# Fitting a helical minibinder to a Legionella NifU domain

How do you grip a surface where oily aromatic rings sit beside charged side chains and exposed backbone? Covering the rings pays, but any polar group buried along the way needs a partner to replace the water it loses. That is the problem facing our 63-residue minibinder. Its target is the NIF system FeS cluster assembly NifU N-terminal domain-containing protein from Legionella.

Here is the target: MIYNELVERCFFKPCHAGILDCSEPYTVHARAGYPGRSGHFDLYLQSDSGLIKKARFKAFGNPYLIAGLELLCEQVENSSLDGHPHFEHRELARRLDLPKNQQQLVFLIETGYLSAINHMKEKLGV

And here is the starting binder: MSKEEEAIVKFIRKAARHNFDGVVAAVESIVQQRDLSPSEKVELSKLIAKALKEVKAEKKKKQ

Here is the predicted structure of the unmutated complex.
Amino acid sequence: MIYNELVERCFFKPCHAGILDCSEPYTVHARAGYPGRSGHFDLYLQSDSGLIKKARFKAFGNPYLIAGLELLCEQVENSSLDGHPHFEHRELARRLDLPKNQQQLVFLIETGYLSAINHMKEKLGV
Amino acid sequence: MSKEEEAIVKFIRKAARHNFDGVVAAVESIVQQRDLSPSEKVELSKLIAKALKEVKAEKKKKQ
């Protein structure tokens, strides 16, 4: 087994894969990464009444990247915007069982996450 | 075929039965991030392509 069961589950059936329509109210988009390196992705967030109601991603990269984004979306969906930013690098790396040469993926994911949260707070004036 | 290549091909077959399109989108990244020589990466890519064709044919037969 080259990937752990958590990574396999997230890669086989990513429940948060997709995009959101940024013309809708309180819907934002962030992009991180470069083609041909560690991968790249788009992250979408939509808030309502101070909650992140929807989180979606579209990623081009290895199963670790897709699984990390699925777990991020799972964690941020239905959470209070006031609790962000909050990103636990070591816990995500541990859950994915990242090898040493893949450790930068958690920082790439954080980059997109922080950008999306910042865009949302700007749109809401907070 | 190396043990690493065998493990990757086995994973690809399993994943493609659940999320064929997702695997197709990820193949290049999976191969490129392996600690393999250029010639080994070419061979792995060919083995993966063969595995995907076989999975696709299996899914067609079961429909």

Every structure and outcome is a computer prediction, with nothing measured at the bench. Substitutions are always in the binder, and each trial builds on the best design so far.

## Trial 1: p.Phe11His and p.Asn19Val

Both chains have a Phe11, so watch the ownership. The binder's, in helix 1, nestles among target Ile2, Tyr3, Glu8, Phe11, Phe12 and Pro63. Binder Asn19, in the following loop, hydrogen-bonds to the backbone of target Phe11.

The variant's predicted grip is looser than before, so we discard it. No reliable pose emerges. Histidine is more polar than phenylalanine, and valine's side chain cannot hydrogen-bond, so either could be responsible.

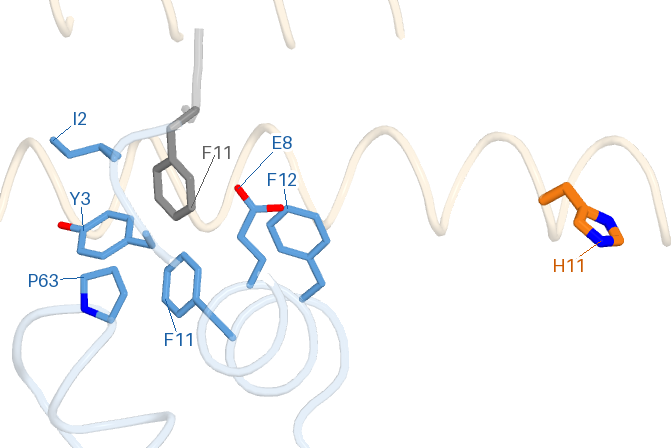
Here p.Phe11His is overlaid on the earlier pose, old side chain gray and new orange, with target Ile2, Tyr3, Glu8, Phe11, Phe12 and Pro63 in blue. Only one of the repeated predictions is pictured each time, with dashes for its possible hydrogen bonds; the text goes by what most predictions agree on, which may be fewer bonds.

## Trial 2: p.Ile8Gly

Binder Ile8, in helix 1, rests against target Ile2. Once glycine takes its place, the binder is expected to bind more loosely, and we keep isoleucine. The variant's placement is uncertain, but glycine probably sacrifices both a hydrophobic contact and some helix stability.

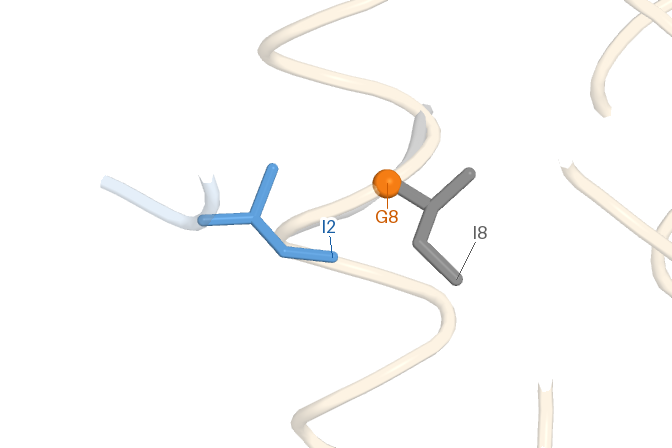
We see p.Ile8Gly on the earlier pose, beside target Ile2.

## Trial 3: p.Ile8Val, p.Asn19Thr and p.Gln33Tyr

Binder Ile8 touches target Ile2, and binder Asn19 bonds to target Phe11's backbone. In helix 2, binder Gln33 hydrogen-bonds to target Asn62 and the backbone of target Arg37.

This variant is predicted to bind less avidly than the best design so far, and is dropped. With no trustworthy pose, we can only suspect that the shorter side chains fall short of their partners, or that tyrosine fits poorly.

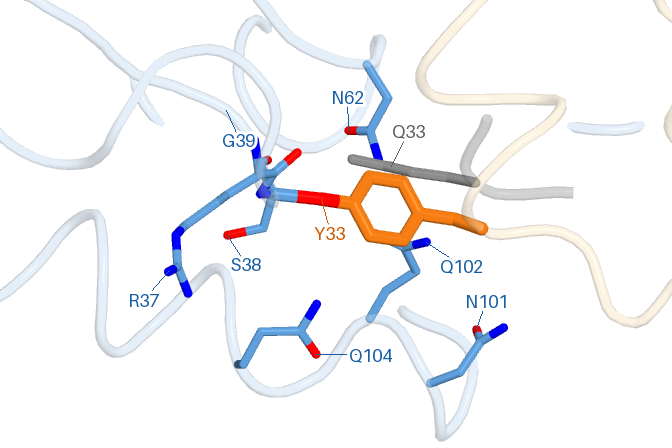
Here is p.Gln33Tyr with target residues including Arg37, Asn62 and Gln102.

## Trial 4: p.Ala26Met

Binder Ala26, in helix 2, lies against target Phe11. The effect on affinity? Essentially none is expected, so alanine stays. Methionine keeps that contact and also reaches target Pro63. Perhaps the cost of ordering a flexible side chain cancels the extra packing.

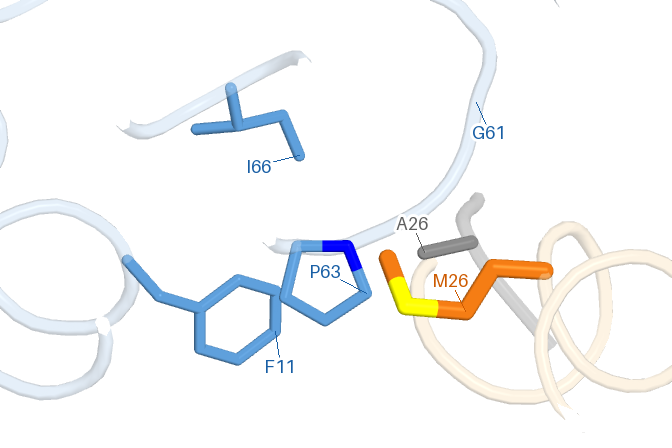
Target Phe11, Gly61, Pro63 and Ile66 appear around p.Ala26Met.

## Trial 5: p.Ala26Ser

Now the same alanine, against target Phe11, acquires a hydroxyl. Computed against the best design so far, the outcome is positive for binding, and we carry serine forward.

Serine still touches target Phe11 and adds a hydrogen bond to the backbone of target Gly61, while binder Gln33 picks up target Tyr64. A small polar group seems to suit this border between ring and backbone.

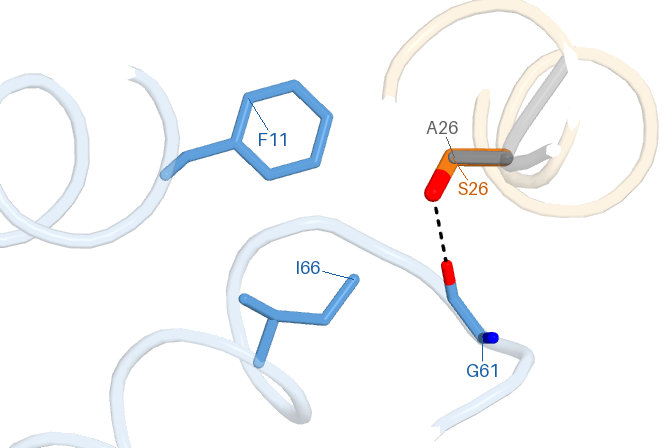
This is p.Ala26Ser beside target Phe11, Gly61 and Ile66.

## Trial 6: p.Ile8Leu

We return to binder Ile8 and its contact with target Ile2. Relative to the best design so far, leucine is predicted to disfavor complex formation, so we leave it behind.

Leucine still reaches target Ile2, but other contacts go: binder Ala7 with target Ile2, binder Asn19 with target Phe11's backbone, and binder Ser29 with target Asn62. Moving one branch point may be enough to shift how the binder sits.

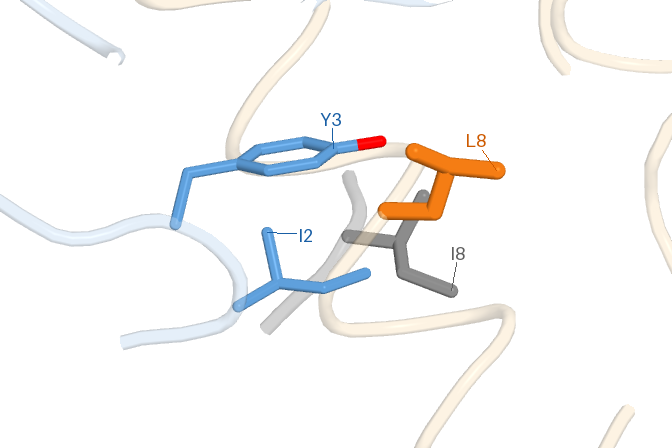
Target Ile2 and Tyr3 are drawn with p.Ile8Leu.

## Trial 7: p.Glu4Gln and p.Asn19Glu

Binder Glu4, in helix 1, has no lasting target contact. Binder Asn19 bonds to target Phe11's backbone and touches target Phe12.

The modelled grip is far looser than before, and neither substitution stays. There is no dependable pose. Position 19 is the likelier culprit, since glutamate brings a charge and cannot donate a hydrogen bond as asparagine can, but this trial doesn't isolate it.

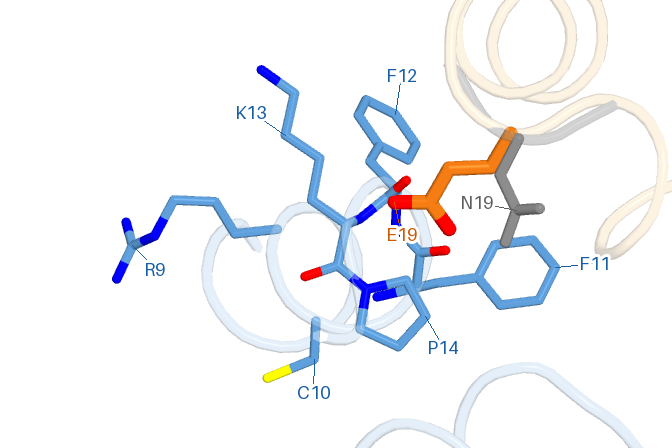
On the earlier pose, p.Asn19Glu appears beside target Arg9 through Pro14.

## Trial 8: p.Lys14Arg and p.Ser29Gly

Binder Lys14, in helix 1, forms a salt bridge with target Glu8 and leans on target Phe12. Binder Ser29, in helix 2, touches target Gly61 and Asn62. With both substitutions in place, the binder is predicted to bind more tightly, and we keep them.

Arginine preserves lysine's contacts. Binder Gly29 and Ala25 now make backbone-to-backbone hydrogen bonds with target Gly61, and that alanine also meets target Phe60. Binder Ser26 trades its hydrogen bond for contact with target Asn62. Glycine may let the helix approach more closely, though arginine could contribute too.

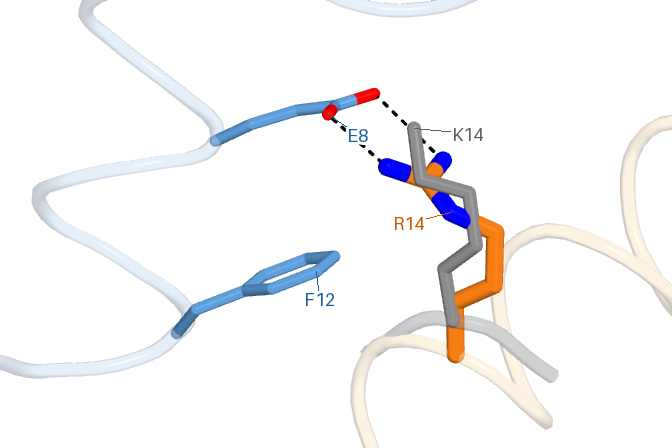
Here is p.Lys14Arg with target Glu8 and Phe12.

## Trial 9: p.Ala25Asn and p.Val42Lys

Binder Ala25, in helix 2, touches target Phe60 and bonds to target Gly61. Binder Val42, in helix 3, makes no consistent contact. The variant is expected to bind about as well as the best design so far, and isn't adopted.

Asparagine stays against target Phe60, and lysine finds no partner. Both backbone bonds to target Gly61 disappear, so the contacts don't readily explain the tie.

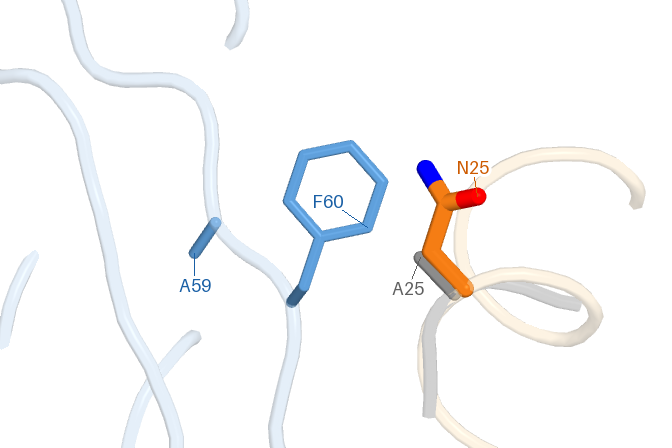
We see p.Ala25Asn beside target Ala59 and Phe60.

## Trial 10: p.Ala15Phe and p.Gly22Glu

Binder Ala15, in helix 1, sits against target Phe11 and Phe12. Binder Gly22, in helix 2, just grazes target Phe11 and Ile66.

The predicted effect on affinity is strongly detrimental, and we reject the pair. No convincing complex is modelled. Both small residues probably occupy tight spaces, where a ring could clash or a carboxylate be buried.

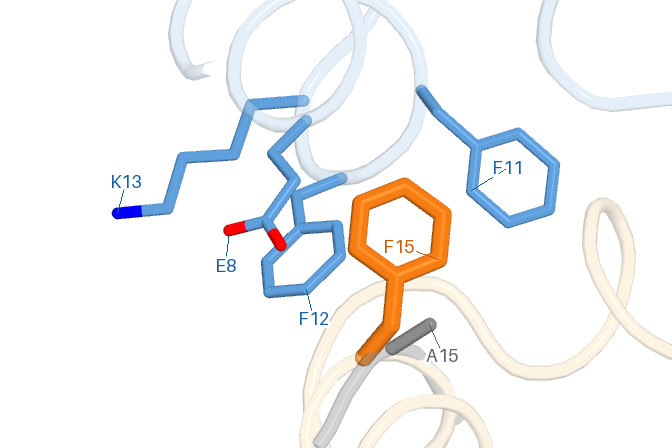
Overlaid on the earlier pose, p.Ala15Phe appears with target Glu8, Phe11, Phe12 and Lys13.

## Trial 11: p.Ala25Asn, p.Arg34Phe and p.Lys59Leu

Binder Ala25 contacts target Phe60 and Gly61. The binder's loop residue Arg34 brushes target Ile2, and its Lys59, in helix 3, has no regular target partner. The computed outcome is positive for binding, and all three go forward.

Phenylalanine settles onto target Ile2, asparagine touches target Phe60, and leucine stays off the interface. Binder Ser26 leaves target Asn62 and regains its bond to target Gly61, while both backbone-to-backbone bonds lapse. Since p.Ala25Asn was part of a neutral pair earlier, the new ring is a plausible but unproven explanation.

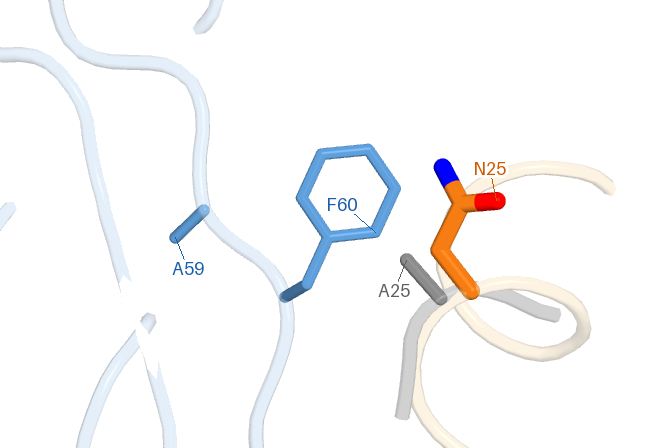
Target Ala59 and Phe60 are shown with p.Ala25Asn.

## Trial 12: p.Ile12Val and p.Gln33Asp

Binder Ile12, in helix 1, has no persistent target contact. Binder Gln33 by now hydrogen-bonds to target Tyr3 and lies against it and target Tyr64. Relative to the best design so far, the pair is predicted to favor complex formation, and we adopt it.

Valine remains out of contact. Aspartate hydrogen-bonds to target Tyr3, Asn62 and Gln102, and still touches target Tyr64. Binder Phe11, His18 and Asn19 gain contact with target Ile2, Lys13 and Pro14, respectively, while binder Ser26 loses its hydrogen bond. A carboxylate surrounded by donors is an attractive explanation, although valine may help indirectly.

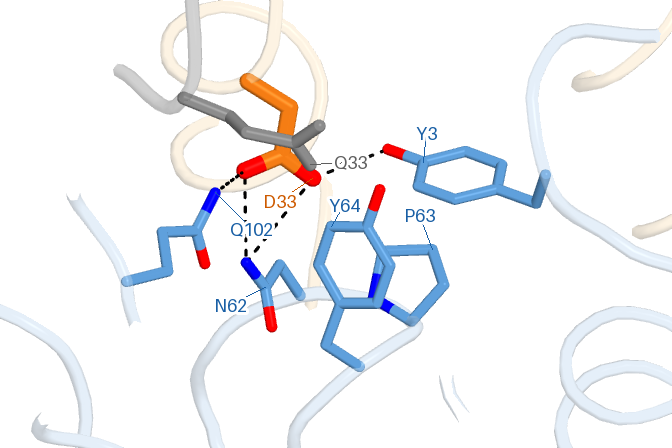
Here p.Gln33Asp sits among target Tyr3, Asn62, Pro63, Tyr64 and Gln102.

## Trial 13: p.Phe11Tyr, p.Val23Arg and p.Asp33Thr

Binder Phe11 occupies the target's aromatic patch, binder Val23 in helix 2 touches target Phe11, and binder Asp33 holds the polar network we just met.

The predicted grip is much looser than before, so none is kept. The pose is unresolved. A buried hydroxyl, a bulky charge against a ring, or the missing carboxylate could each be at fault.

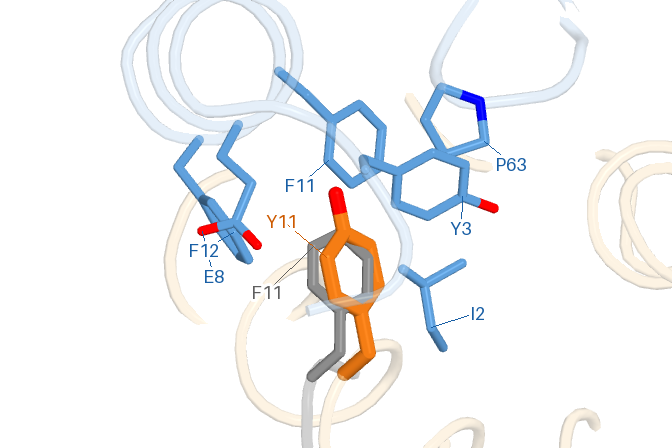
This is p.Phe11Tyr amid target Ile2, Tyr3, Glu8, Phe11, Phe12 and Pro63.

## Trial 14: p.Asp33Ile

Now binder Asp33, bonded to target Tyr3, Asn62 and Gln102, changes alone. Once isoleucine is there, the binder is expected to bind far more loosely, and aspartate stays.

The modelled binder takes a different pose, with isoleucine against target Pro14 and Ala17 and its backbone bonded to target Lys58. A hydrocarbon cannot sustain the polar network, which presumably helps anchor the earlier orientation.

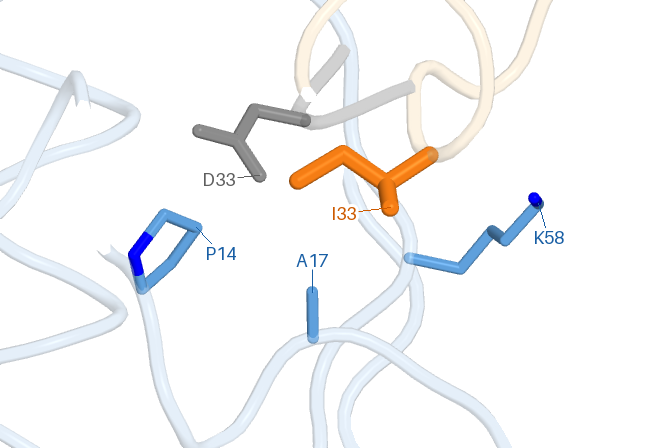
With the old binder laid onto the new pose, p.Asp33Ile appears beside target Pro14, Ala17 and Lys58.

## Trial 15: p.Ile30Pro

Binder Ile30, in helix 2, presses against target Phe11 and Pro63. The variant is predicted to bind far less avidly than the best design so far, and we set it aside. It cannot be placed reliably. Proline lacks a backbone amide hydrogen, so it probably distorts the helix as well as sacrificing packing.

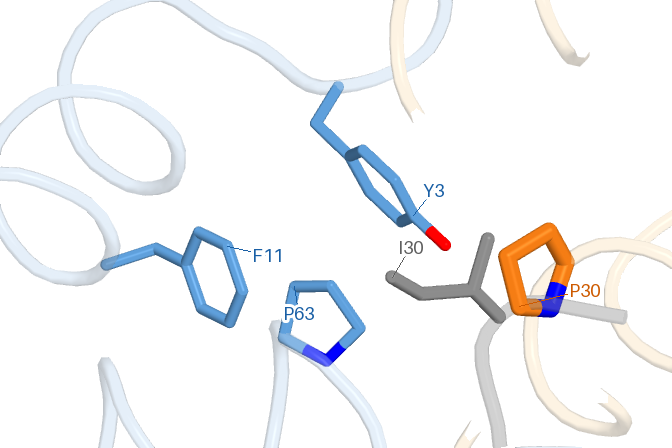
Target Tyr3, Phe11 and Pro63 accompany p.Ile30Pro.

## Trial 16: p.Gly22Ala, p.Ile30Val and p.Asp33Ser

Along helix 2, binder Gly22 skims target Phe11 and Ile66, binder Ile30 meets target Phe11 and Pro63, and binder Asp33 bonds to target Tyr3, Asn62 and Gln102.

The expected effect on affinity is severely detrimental, and we keep none of them. No clear pose guides us, but crowding, thinner packing and lost hydrogen bonds may add up.

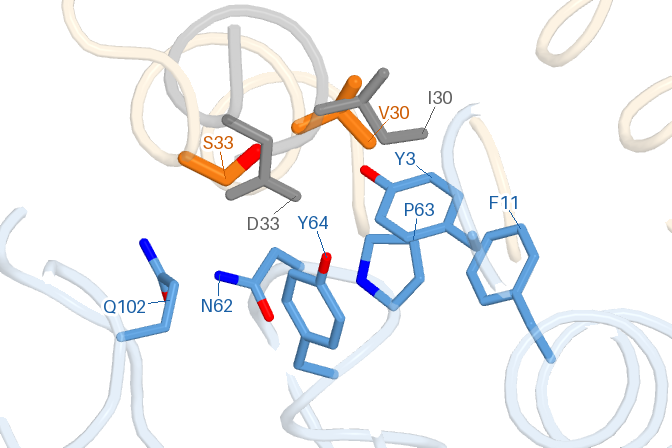
We see p.Asp33Ser and p.Ile30Val with target Tyr3, Phe11, Asn62, Pro63, Tyr64 and Gln102.

## The substitutions taken together

The overall best design comes from trial 12. It carries p.Ile12Val, p.Lys14Arg, p.Ala25Asn, p.Ala26Ser, p.Ser29Gly, p.Gln33Asp, p.Arg34Phe and p.Lys59Leu, and is predicted to bind far better than the start, with a confidently modelled interface.

Its sequence is: MSKEEEAIVKFVRRAARHNFDGVVNSVEGIVQDFDLSPSEKVELSKLIAKALKEVKAELKKKQ

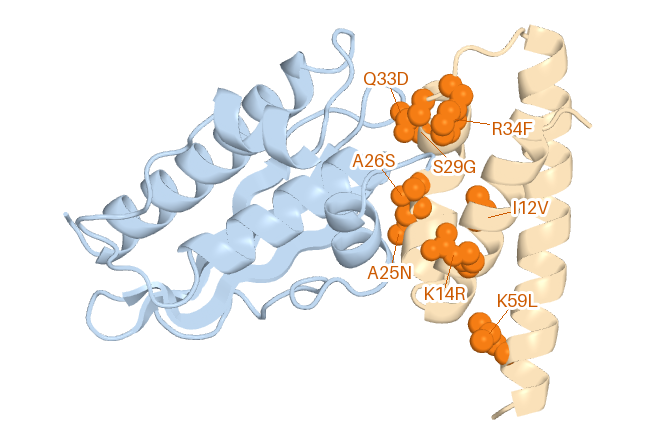
The whole final complex shows the target in pale blue and the binder in pale orange, with side chains that differ from the start as orange spheres.

So what does this target want? Over its hydrophobic patch of Ile2, Tyr3, Phe11, Phe12 and Pro63, the predictions favor closely fitting nonpolar side chains: binder Ile8, Phe11, Ala15, Val23, Ile30 and probably Phe34. At the rim, they support a positive charge at binder position 14, facing target Glu8, and asparagine at binder position 19, facing target backbone.

Near target Gly61, they favor serine at binder position 26 and perhaps glycine at 29. Individual bonds here come and go, and the final model uses the backbones of binder Asn25 and Gly29. At binder position 33, they favor aspartate, accepting hydrogen bonds from target Tyr3, Asn62 and Gln102.

As for what to avoid in the binder, the predictions argue directly against glycine or leucine at 8, proline at 30 and isoleucine at 33. More tentatively, because these came in combinations, they discourage polar rings at 11, replacing Asn19, and adding bulk or charge at 15, 22 and 23.